Client: The target is a bacterial RNA-binding S4 domain-containing protein: MLELKIKDDFIKLGQAMKLADLVDSGVDAKLVIQDGQVSVNGEAEYQRGKKLRDGDIFEFDGTQVKVVSREA

The starting binder is an antibody Fv: VH: EVQLVESGGGLVQPGGSLKLSCAASGFTFSDYIMNWVRQAPGKGLEWVARIKTKADNYDTYYADSVKDRFTISRDDSKNTAYLQMNNLKTEDTAVYYCARRDSDEPFYFDYWGQGTLVTVSS VL: QTVVTQEPSLTVSPGGTVTLTCGSSTGAVASIILANWVQQKPGQAPRGLIGSGKYRVSGTPARFSGSLLGGKAALTLSGVQPEDEAEYYCLLYHNGAYVFGGGTKLTVL

The two are predicted to dock like this:
Amino acid sequence: MLELKIKDDFIKLGQAMKLADLVDSGVDAKLVIQDGQVSVNGEAEYQRGKKLRDGDIFEFDGTQVKVVSREA
Amino acid sequence: EVQLVESGGGLVQPGGSLKLSCAASGFTFSDYIMNWVRQAPGKGLEWVARIKTKADNYDTYYADSVKDRFTISRDDSKNTAYLQMNNLKTEDTAVYYCARRDSDEPFYFDYWGQGTLVTVSS
Amino acid sequence: QTVVTQEPSLTVSPGGTVTLTCGSSTGAVASIILANWVQQKPGQAPRGLIGSGKYRVSGTPARFSGSLLGGKAALTLSGVQPEDEAEYYCLLYHNGAYVFGGGTKLTVL
Repeated sequence: MLELKIKDDFIKLGQAMKLADLVDSGVDAKLVIQDGQVSVNGEAEYQRGKKLRDGDIFEFDGTQVKVVSREA
Repeated sequence: EVQLVESGGGLVQPGGSLKLSCAASGFTFSDYIMNWVRQAPGKGLEWVARIKTKADNYDTYYADSVKDRFTISRDDSKNTAYLQMNNLKTEDTAVYYCARRDSDEPFYFDYWGQGTLVTVSS
Repeated sequence: QTVVTQEPSLTVSPGGTVTLTCGSSTGAVASIILANWVQQKPGQAPRGLIGSGKYRVSGTPARFSGSLLGGKAALTLSGVQPEDEAEYYCLLYHNGAYVFGGGTKLTVL
């Protein structure tokens, strides 16, 4: 399972997908999320603005990524 | 109109170095992800590298075949992308194209240059 | 290493319909959005045709359409014209890398 380290308390799903290299652009993130191809904590997520926090897991294209806070 | 012009190709011996340039005009260069794609004589296309925009911290990505030998860079003030190629091998012989990608639209590699030939030969 | 597979060659009559496919060695293509199509005519630089799976690049004729077919990206040409004779490359994105297929040579007879 890959880890995405964040400096803030949260990261929005669309930006998280781009930073984790699951998509190449924010537009691609928007399109795949709105199509229901992305899950957060095992459930389909349709909003690219969904806030992800320490311990949240998102998945696309068979790749799981865990959000990890660097603040602590 | 949109133009991409590659330069800096030529003949080089194995182990040598070469720096390619991609001069852009007719669009807002700083809004575009820039890519290098190569085509060996009589062969298909191979993606080589890309460099993202300032908004994405100029992050760089490389194909495994060139990682640690090639360095992509850009100078937004000169509307130019670069490919520094070190420790060149005969299998790097190809026409090198630059291609742009809009960071905010779904179009990928919409405009390409005409290419510059790199020949790596003893 | 990801390998992207396309039919090496296809033949179609003028006015006919043909579908080119693009498969990944890593499994089914998860989303059409990750697929792109590039055309290269003999002796010319490549040009983009379709981005993000189905969005035609400016100047791409409406007879070109992108889709997902049986876990592969697909490019369908309906009403093929003689000028469509070219090599067509699929380009897939996966986890930071782009990988071109081997290309399909389309012959219009």

What is the site like?

Consultant: It spans helices, loops and a strand, mixing acidic D21, D24, D28 and D61 with hydrophobic V27, L31, V32 and F60, plus basic K18. Target residues have no prefix; binder residues carry H: (heavy) or L: (light), numbered sequentially along each chain. Every structure and outcome here is computed, not measured.

Client: What comes of R to N at position H:101, A to H at L:30, I to L at L:33 and H to K at L:94?

Consultant: It ranks far below the starting baseline, with no reliable binding pose. Originally, H:R101 bonds to S25 and D28, L:I33 packs against D28, L31 and V32, and the other two contact D61. No single substitution can be blamed.

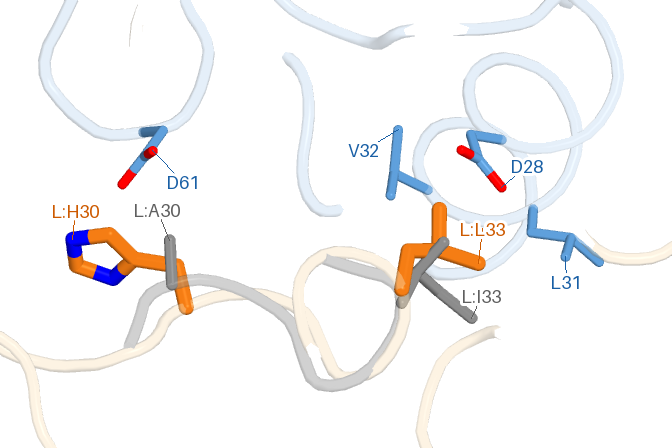
I to L at L:33 and A to H at L:30, overlaid on the earlier pose near L31 and D61 (old gray, new orange, target blue). The close-ups each come from a single predicted structure, whose polar contacts are dashed; the text follows the consensus of the predictions, so the two can differ.

Client: And R to Y at position H:50, L to W at L:34, H to K at L:94 and G to L at L:96?

Consultant: A much poorer predicted binder, lacking a dependable pose. It gives up H:R50's salt bridge to D24, and added bulk may crowd F60 and D21.

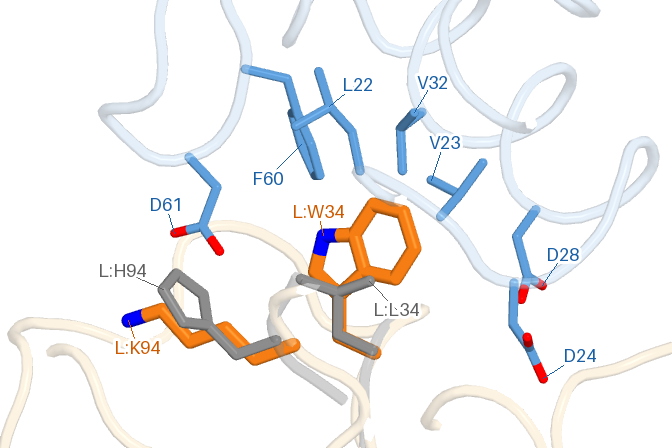
L to W at L:34 and H to K at L:94, overlaid on the earlier pose near F60 and D61.

Client: What about I to N at position H:33, R to V at H:101, E to V at H:105 and I to L at L:33?

Consultant: That ranks lower. Valine cannot replace H:R101's polar bonds to S25 and D28, a plausible cost. Leucine at L:33 keeps V32 but trades D28 and L31 for D35.

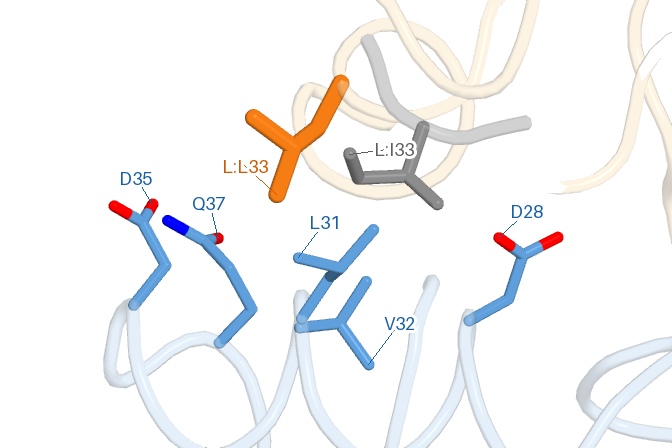
I to L at L:33, beside L31, V32 and D35.

Client: R to I at position H:101, with N to Y at L:95?

Consultant: Predicted to be strongly deleterious, and no convincing pose emerges. The side chains bonding to S25, D28 and T63 are replaced. Losing H:R101 is a recurring suspect, though it isn't isolated.

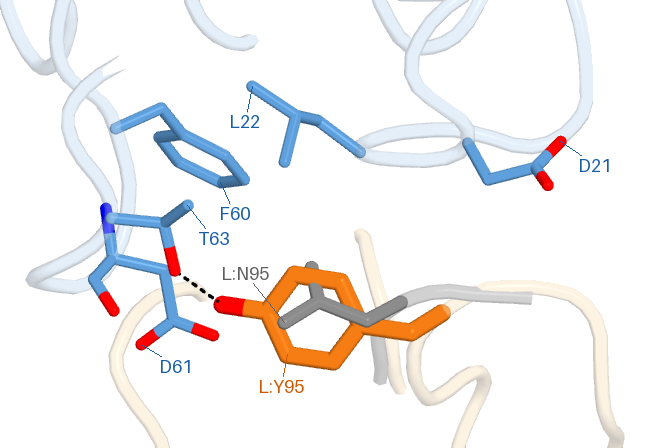
N to Y at L:95, near D61 and T63.

Client: How about A to R at position L:30 and N to R at L:95?

Consultant: This step ranks higher and becomes the baseline. L:R30 still rests against D61, while L:R95 swaps the T63 hydrogen bond for packing against the target's L2. Neighbouring hydrogen bonds to D21 and D61 disappear, so the gain may reflect general attraction to an acidic surface.

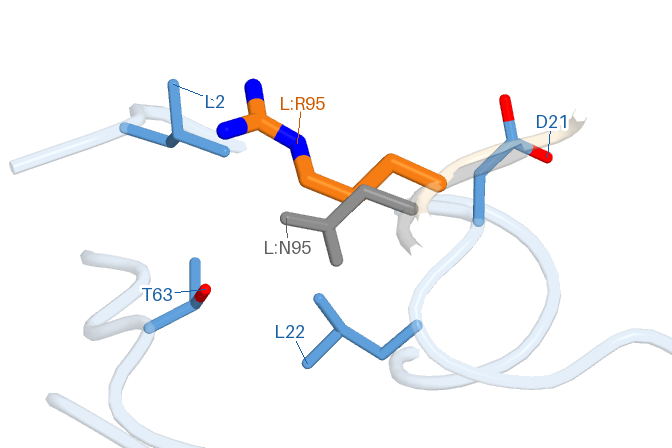
N to R at L:95, near target L2 and T63.

Client: G to R at position L:96?

Consultant: Predicted to be neutral, so it isn't kept. Arginine salt-bridges D21, which glycine only grazed, but H:Y61 loses D21 and L:S52 its bond to D28, perhaps cancelling the benefit.

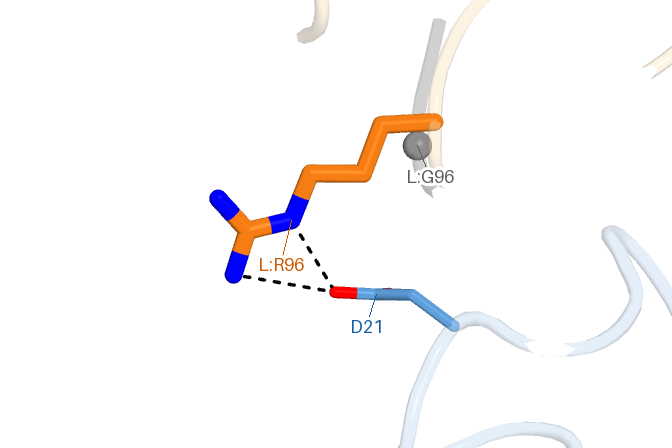
G to R at L:96, beside D21.

Client: Take R to Y at position H:50, Y to D at L:93, G to A at L:96 and Y to V at L:98.

Consultant: It ranks far lower and cannot be placed reliably. H:R50, L:Y93 and L:Y98 all held D24; replacing them while adding an acid probably dismantles that grip.

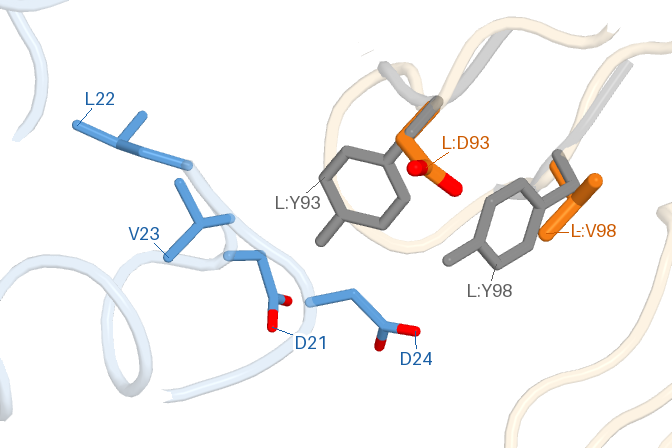
Y to D at L:93 and Y to V at L:98, overlaid on the earlier pose near D21 and D24.

Client: And D to N at position H:56, P to I at H:106, Y to F at L:55 and G to D at L:96?

Consultant: A far poorer predicted binder, with its pose unresolved. H:56 loses the charge that paired with K18, and L:D96 may repel D21. The other substitutions alter side chains beside V27 and L31.

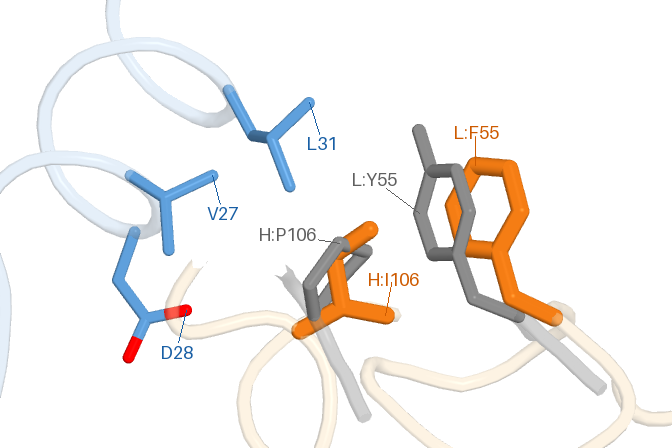
P to I at H:106 and Y to F at L:55, overlaid on the earlier pose near V27 and L31.

Client: What does R to G at positions L:30 and L:95 do?

Consultant: It ranks lower. L:G30 makes a backbone hydrogen bond to D61, but the arginines' packing goes, as does H:R50's salt bridge to D24. That supports the pair's value without separating them.

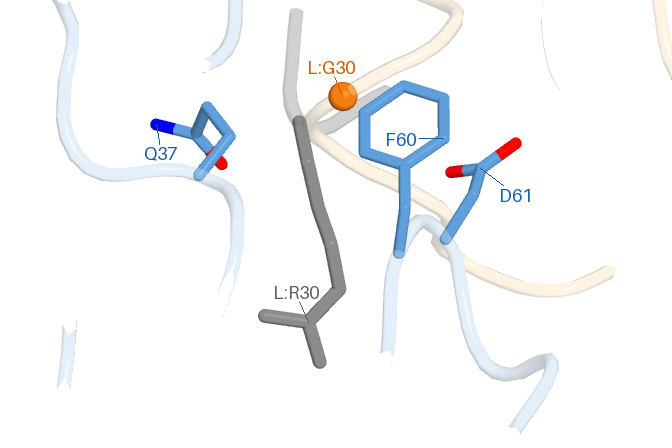
R to G at L:30 near D61, with the old binder overlaid on the new pose.

Client: R to K at position H:50, with Y to K at L:98?

Consultant: Predicted to be deleterious. Both lysines salt-bridge D24, and H:K50 also reaches D21, but the old packing against D24 vanishes and H:K52 lets go of it. Charge apparently doesn't replace fit.

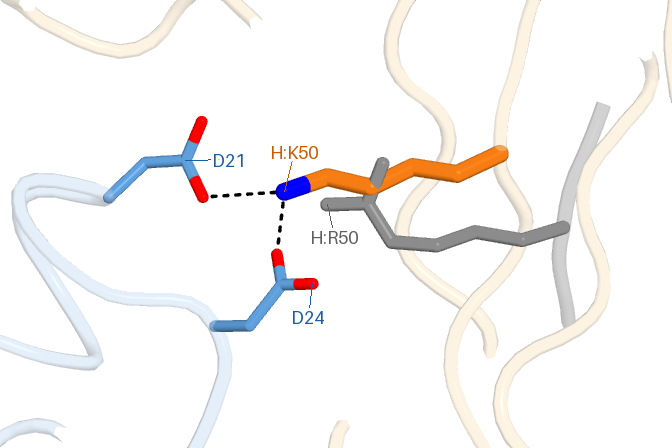
R to K at H:50, beside D21 and D24.

Client: Consider R to E at position H:50, E to R at H:105, R to L at L:30 and H to R at L:94.

Consultant: It ranks about level, so the baseline stays. The pose shifts, with H:E50 uncomfortably near D24 and D28. New salt bridges, L:R94 to D61 and H:K52 to D28, may compensate, while L:L30 keeps contact with D61.

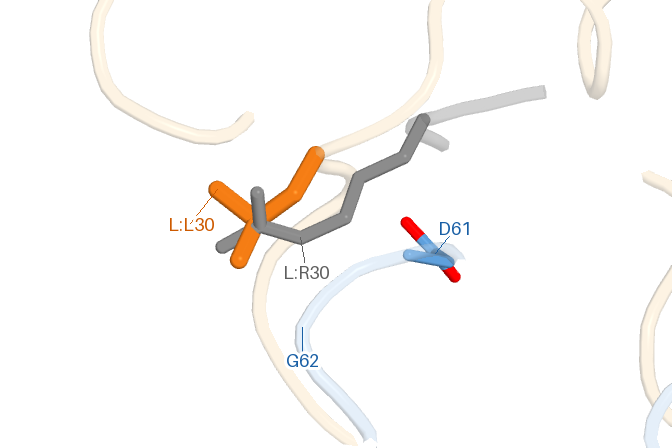
R to L at L:30, beside D61 and G62.

Client: I to H at position L:33 and H to K at L:94?

Consultant: That ranks much lower, without a trustworthy pose. Polar histidine may suit L31 and V32 less than isoleucine did, but lysine near D61 could also be responsible.

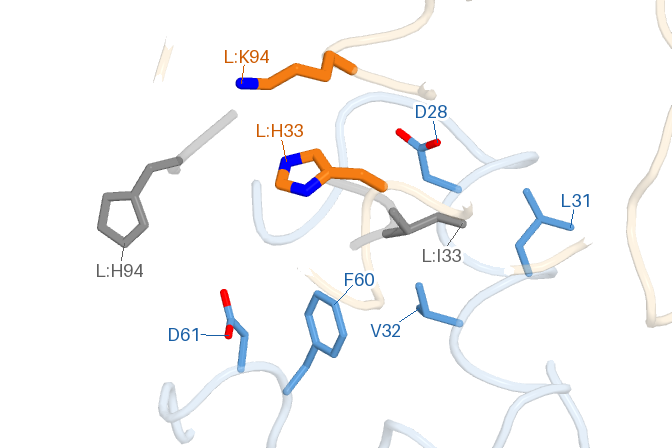
I to H at L:33 and H to K at L:94, near L31, V32 and D61.

Client: What of Y to D at position H:32, S to E at H:103, G to A at L:53 and G to R at L:96?

Consultant: A better predicted binder, and the new baseline. H:E103 salt-bridges K18, whereas serine only brushed S25 and V27, and L:R96 pairs with D21. The other two make no lasting contact. Since L:R96 alone was neutral, H:E103 is a likely but unproven contributor.

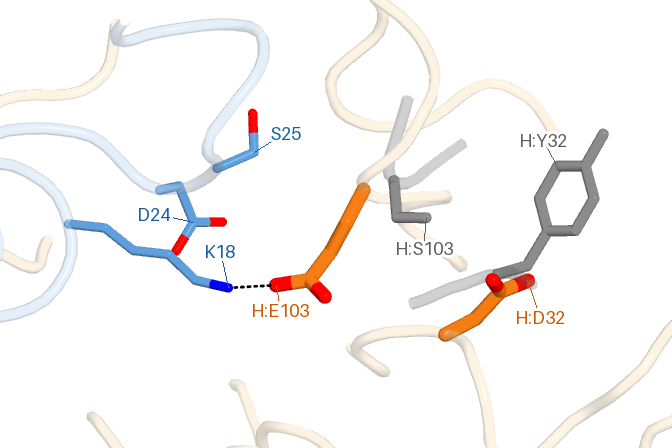
S to E at H:103 and Y to D at H:32, with K18, D24 and S25.

Client: Then R to K at position H:50, S to D at L:31, Y to N at L:93 and R to F at L:96?

Consultant: Predicted to be severely deleterious, leaving no credible pose. It removes L:R96's salt bridge and the L:Y93 ring lying along D21 through D24, and puts an acid where serine bonded to D61.

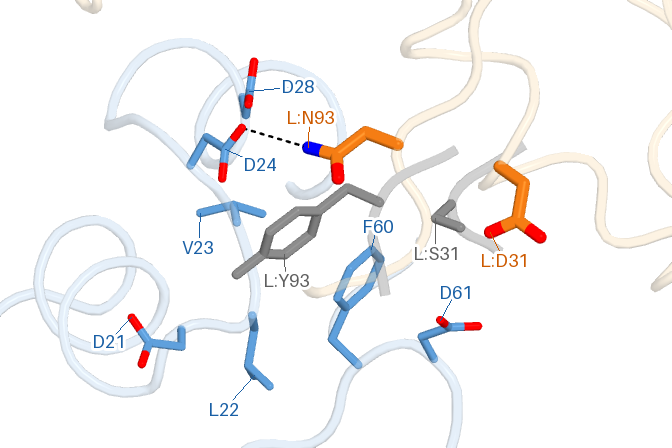
Y to N at L:93 and S to D at L:31, near D21, D24 and D61.

Client: I to P at position L:32 and A to G at L:53?

Consultant: This ranks lower. Neither position steadily touches the target before or after, so direct contacts don't explain it. L:R30 loses F60 and L:L34 loses L31, possibly through altered loop shape.

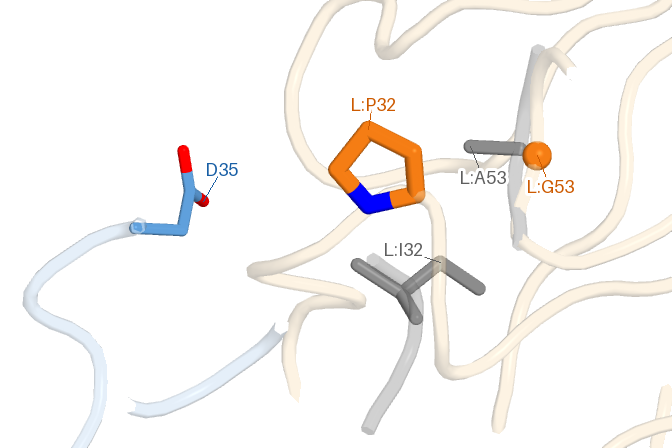
I to P at L:32 and A to G at L:53 with D35, the old binder overlaid on the new pose.

Client: And Y to K at position H:108, S to R at L:52, Y to I at L:93 and R to Y at L:96?

Consultant: A much poorer predicted binder. In a shifted pose, H:K108 and L:R52 gain salt bridges to D28, but L:93 leaves the D21–D24 loop and L:96 loses its charge pairing with D21. Those losses seem to dominate.

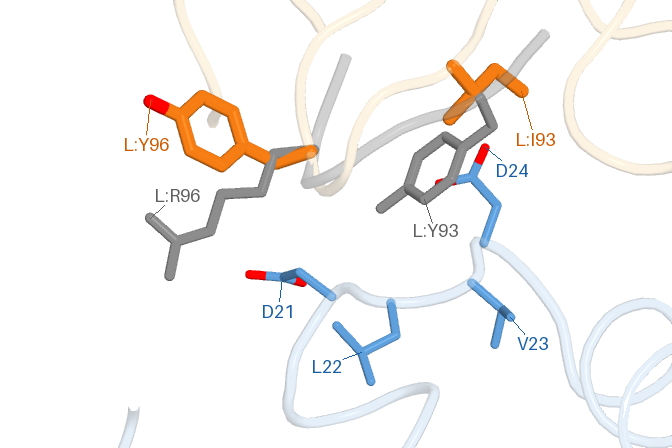
Y to I at L:93 and R to Y at L:96, with D21 through D24.

Client: H to R at position L:94?

Consultant: Predicted to be beneficial, and it joins the baseline. Histidine hydrogen-bonded to D61; the longer, charged arginine both salt-bridges it and bonds to its backbone, which probably explains the gain.

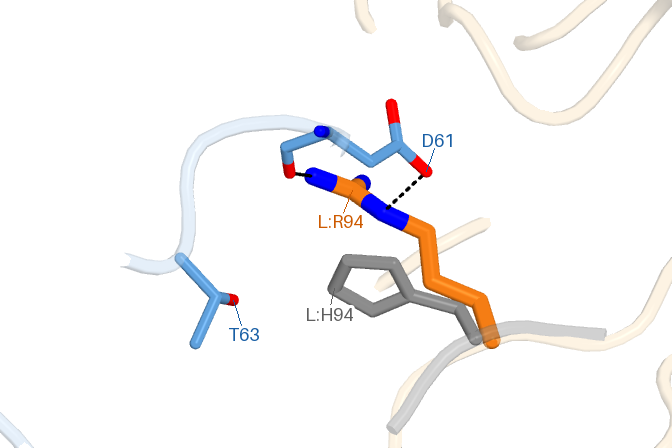
H to R at L:94, beside D61 and T63.

Client: Which design ranks highest overall?

Consultant: That one, far above the start and with a confidently modelled interface. It carries H:D32, H:E103, L:R30, L:A53, L:R94, L:R95 and L:R96: VH: EVQLVESGGGLVQPGGSLKLSCAASGFTFSDDIMNWVRQAPGKGLEWVARIKTKADNYDTYYADSVKDRFTISRDDSKNTAYLQMNNLKTEDTAVYYCARRDEDEPFYFDYWGQGTLVTVSS VL: QTVVTQEPSLTVSPGGTVTLTCGSSTGAVRSIILANWVQQKPGQAPRGLIGSAKYRVSGTPARFSGSLLGGKAALTLSGVQPEDEAEYYCLLYRRRAYVFGGGTKLTVL

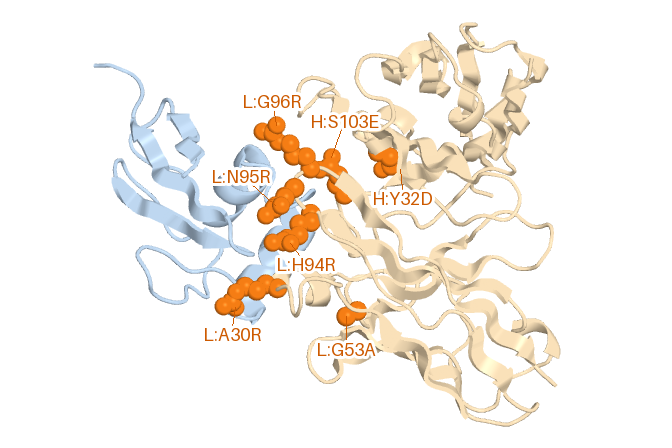
The final complex, target pale blue and binder pale orange, with substituted side chains as orange spheres.

Client: So what does this target want?

Consultant: The predictions favor well-placed positive charges facing its aspartates: H:R50 and H:K52 at D24, H:R101 at D24 and D28, L:R96 at D21 and L:R94 at D61, the only gain traced to a single substitution. They also favor the L:R30 and L:R95 pair, and acids at H:56 and H:103 facing K18.

Around these, they favor tyrosines at L:93 and L:98, which both pack and hydrogen-bond along the D21–D24 loop, and aliphatic L:I33 and L:L34 against the helix bearing V32. They argue against trading those tyrosines for extra salt bridges, replacing H:R101, or assuming lysine can stand in for arginine, though each warning comes from combined substitutions.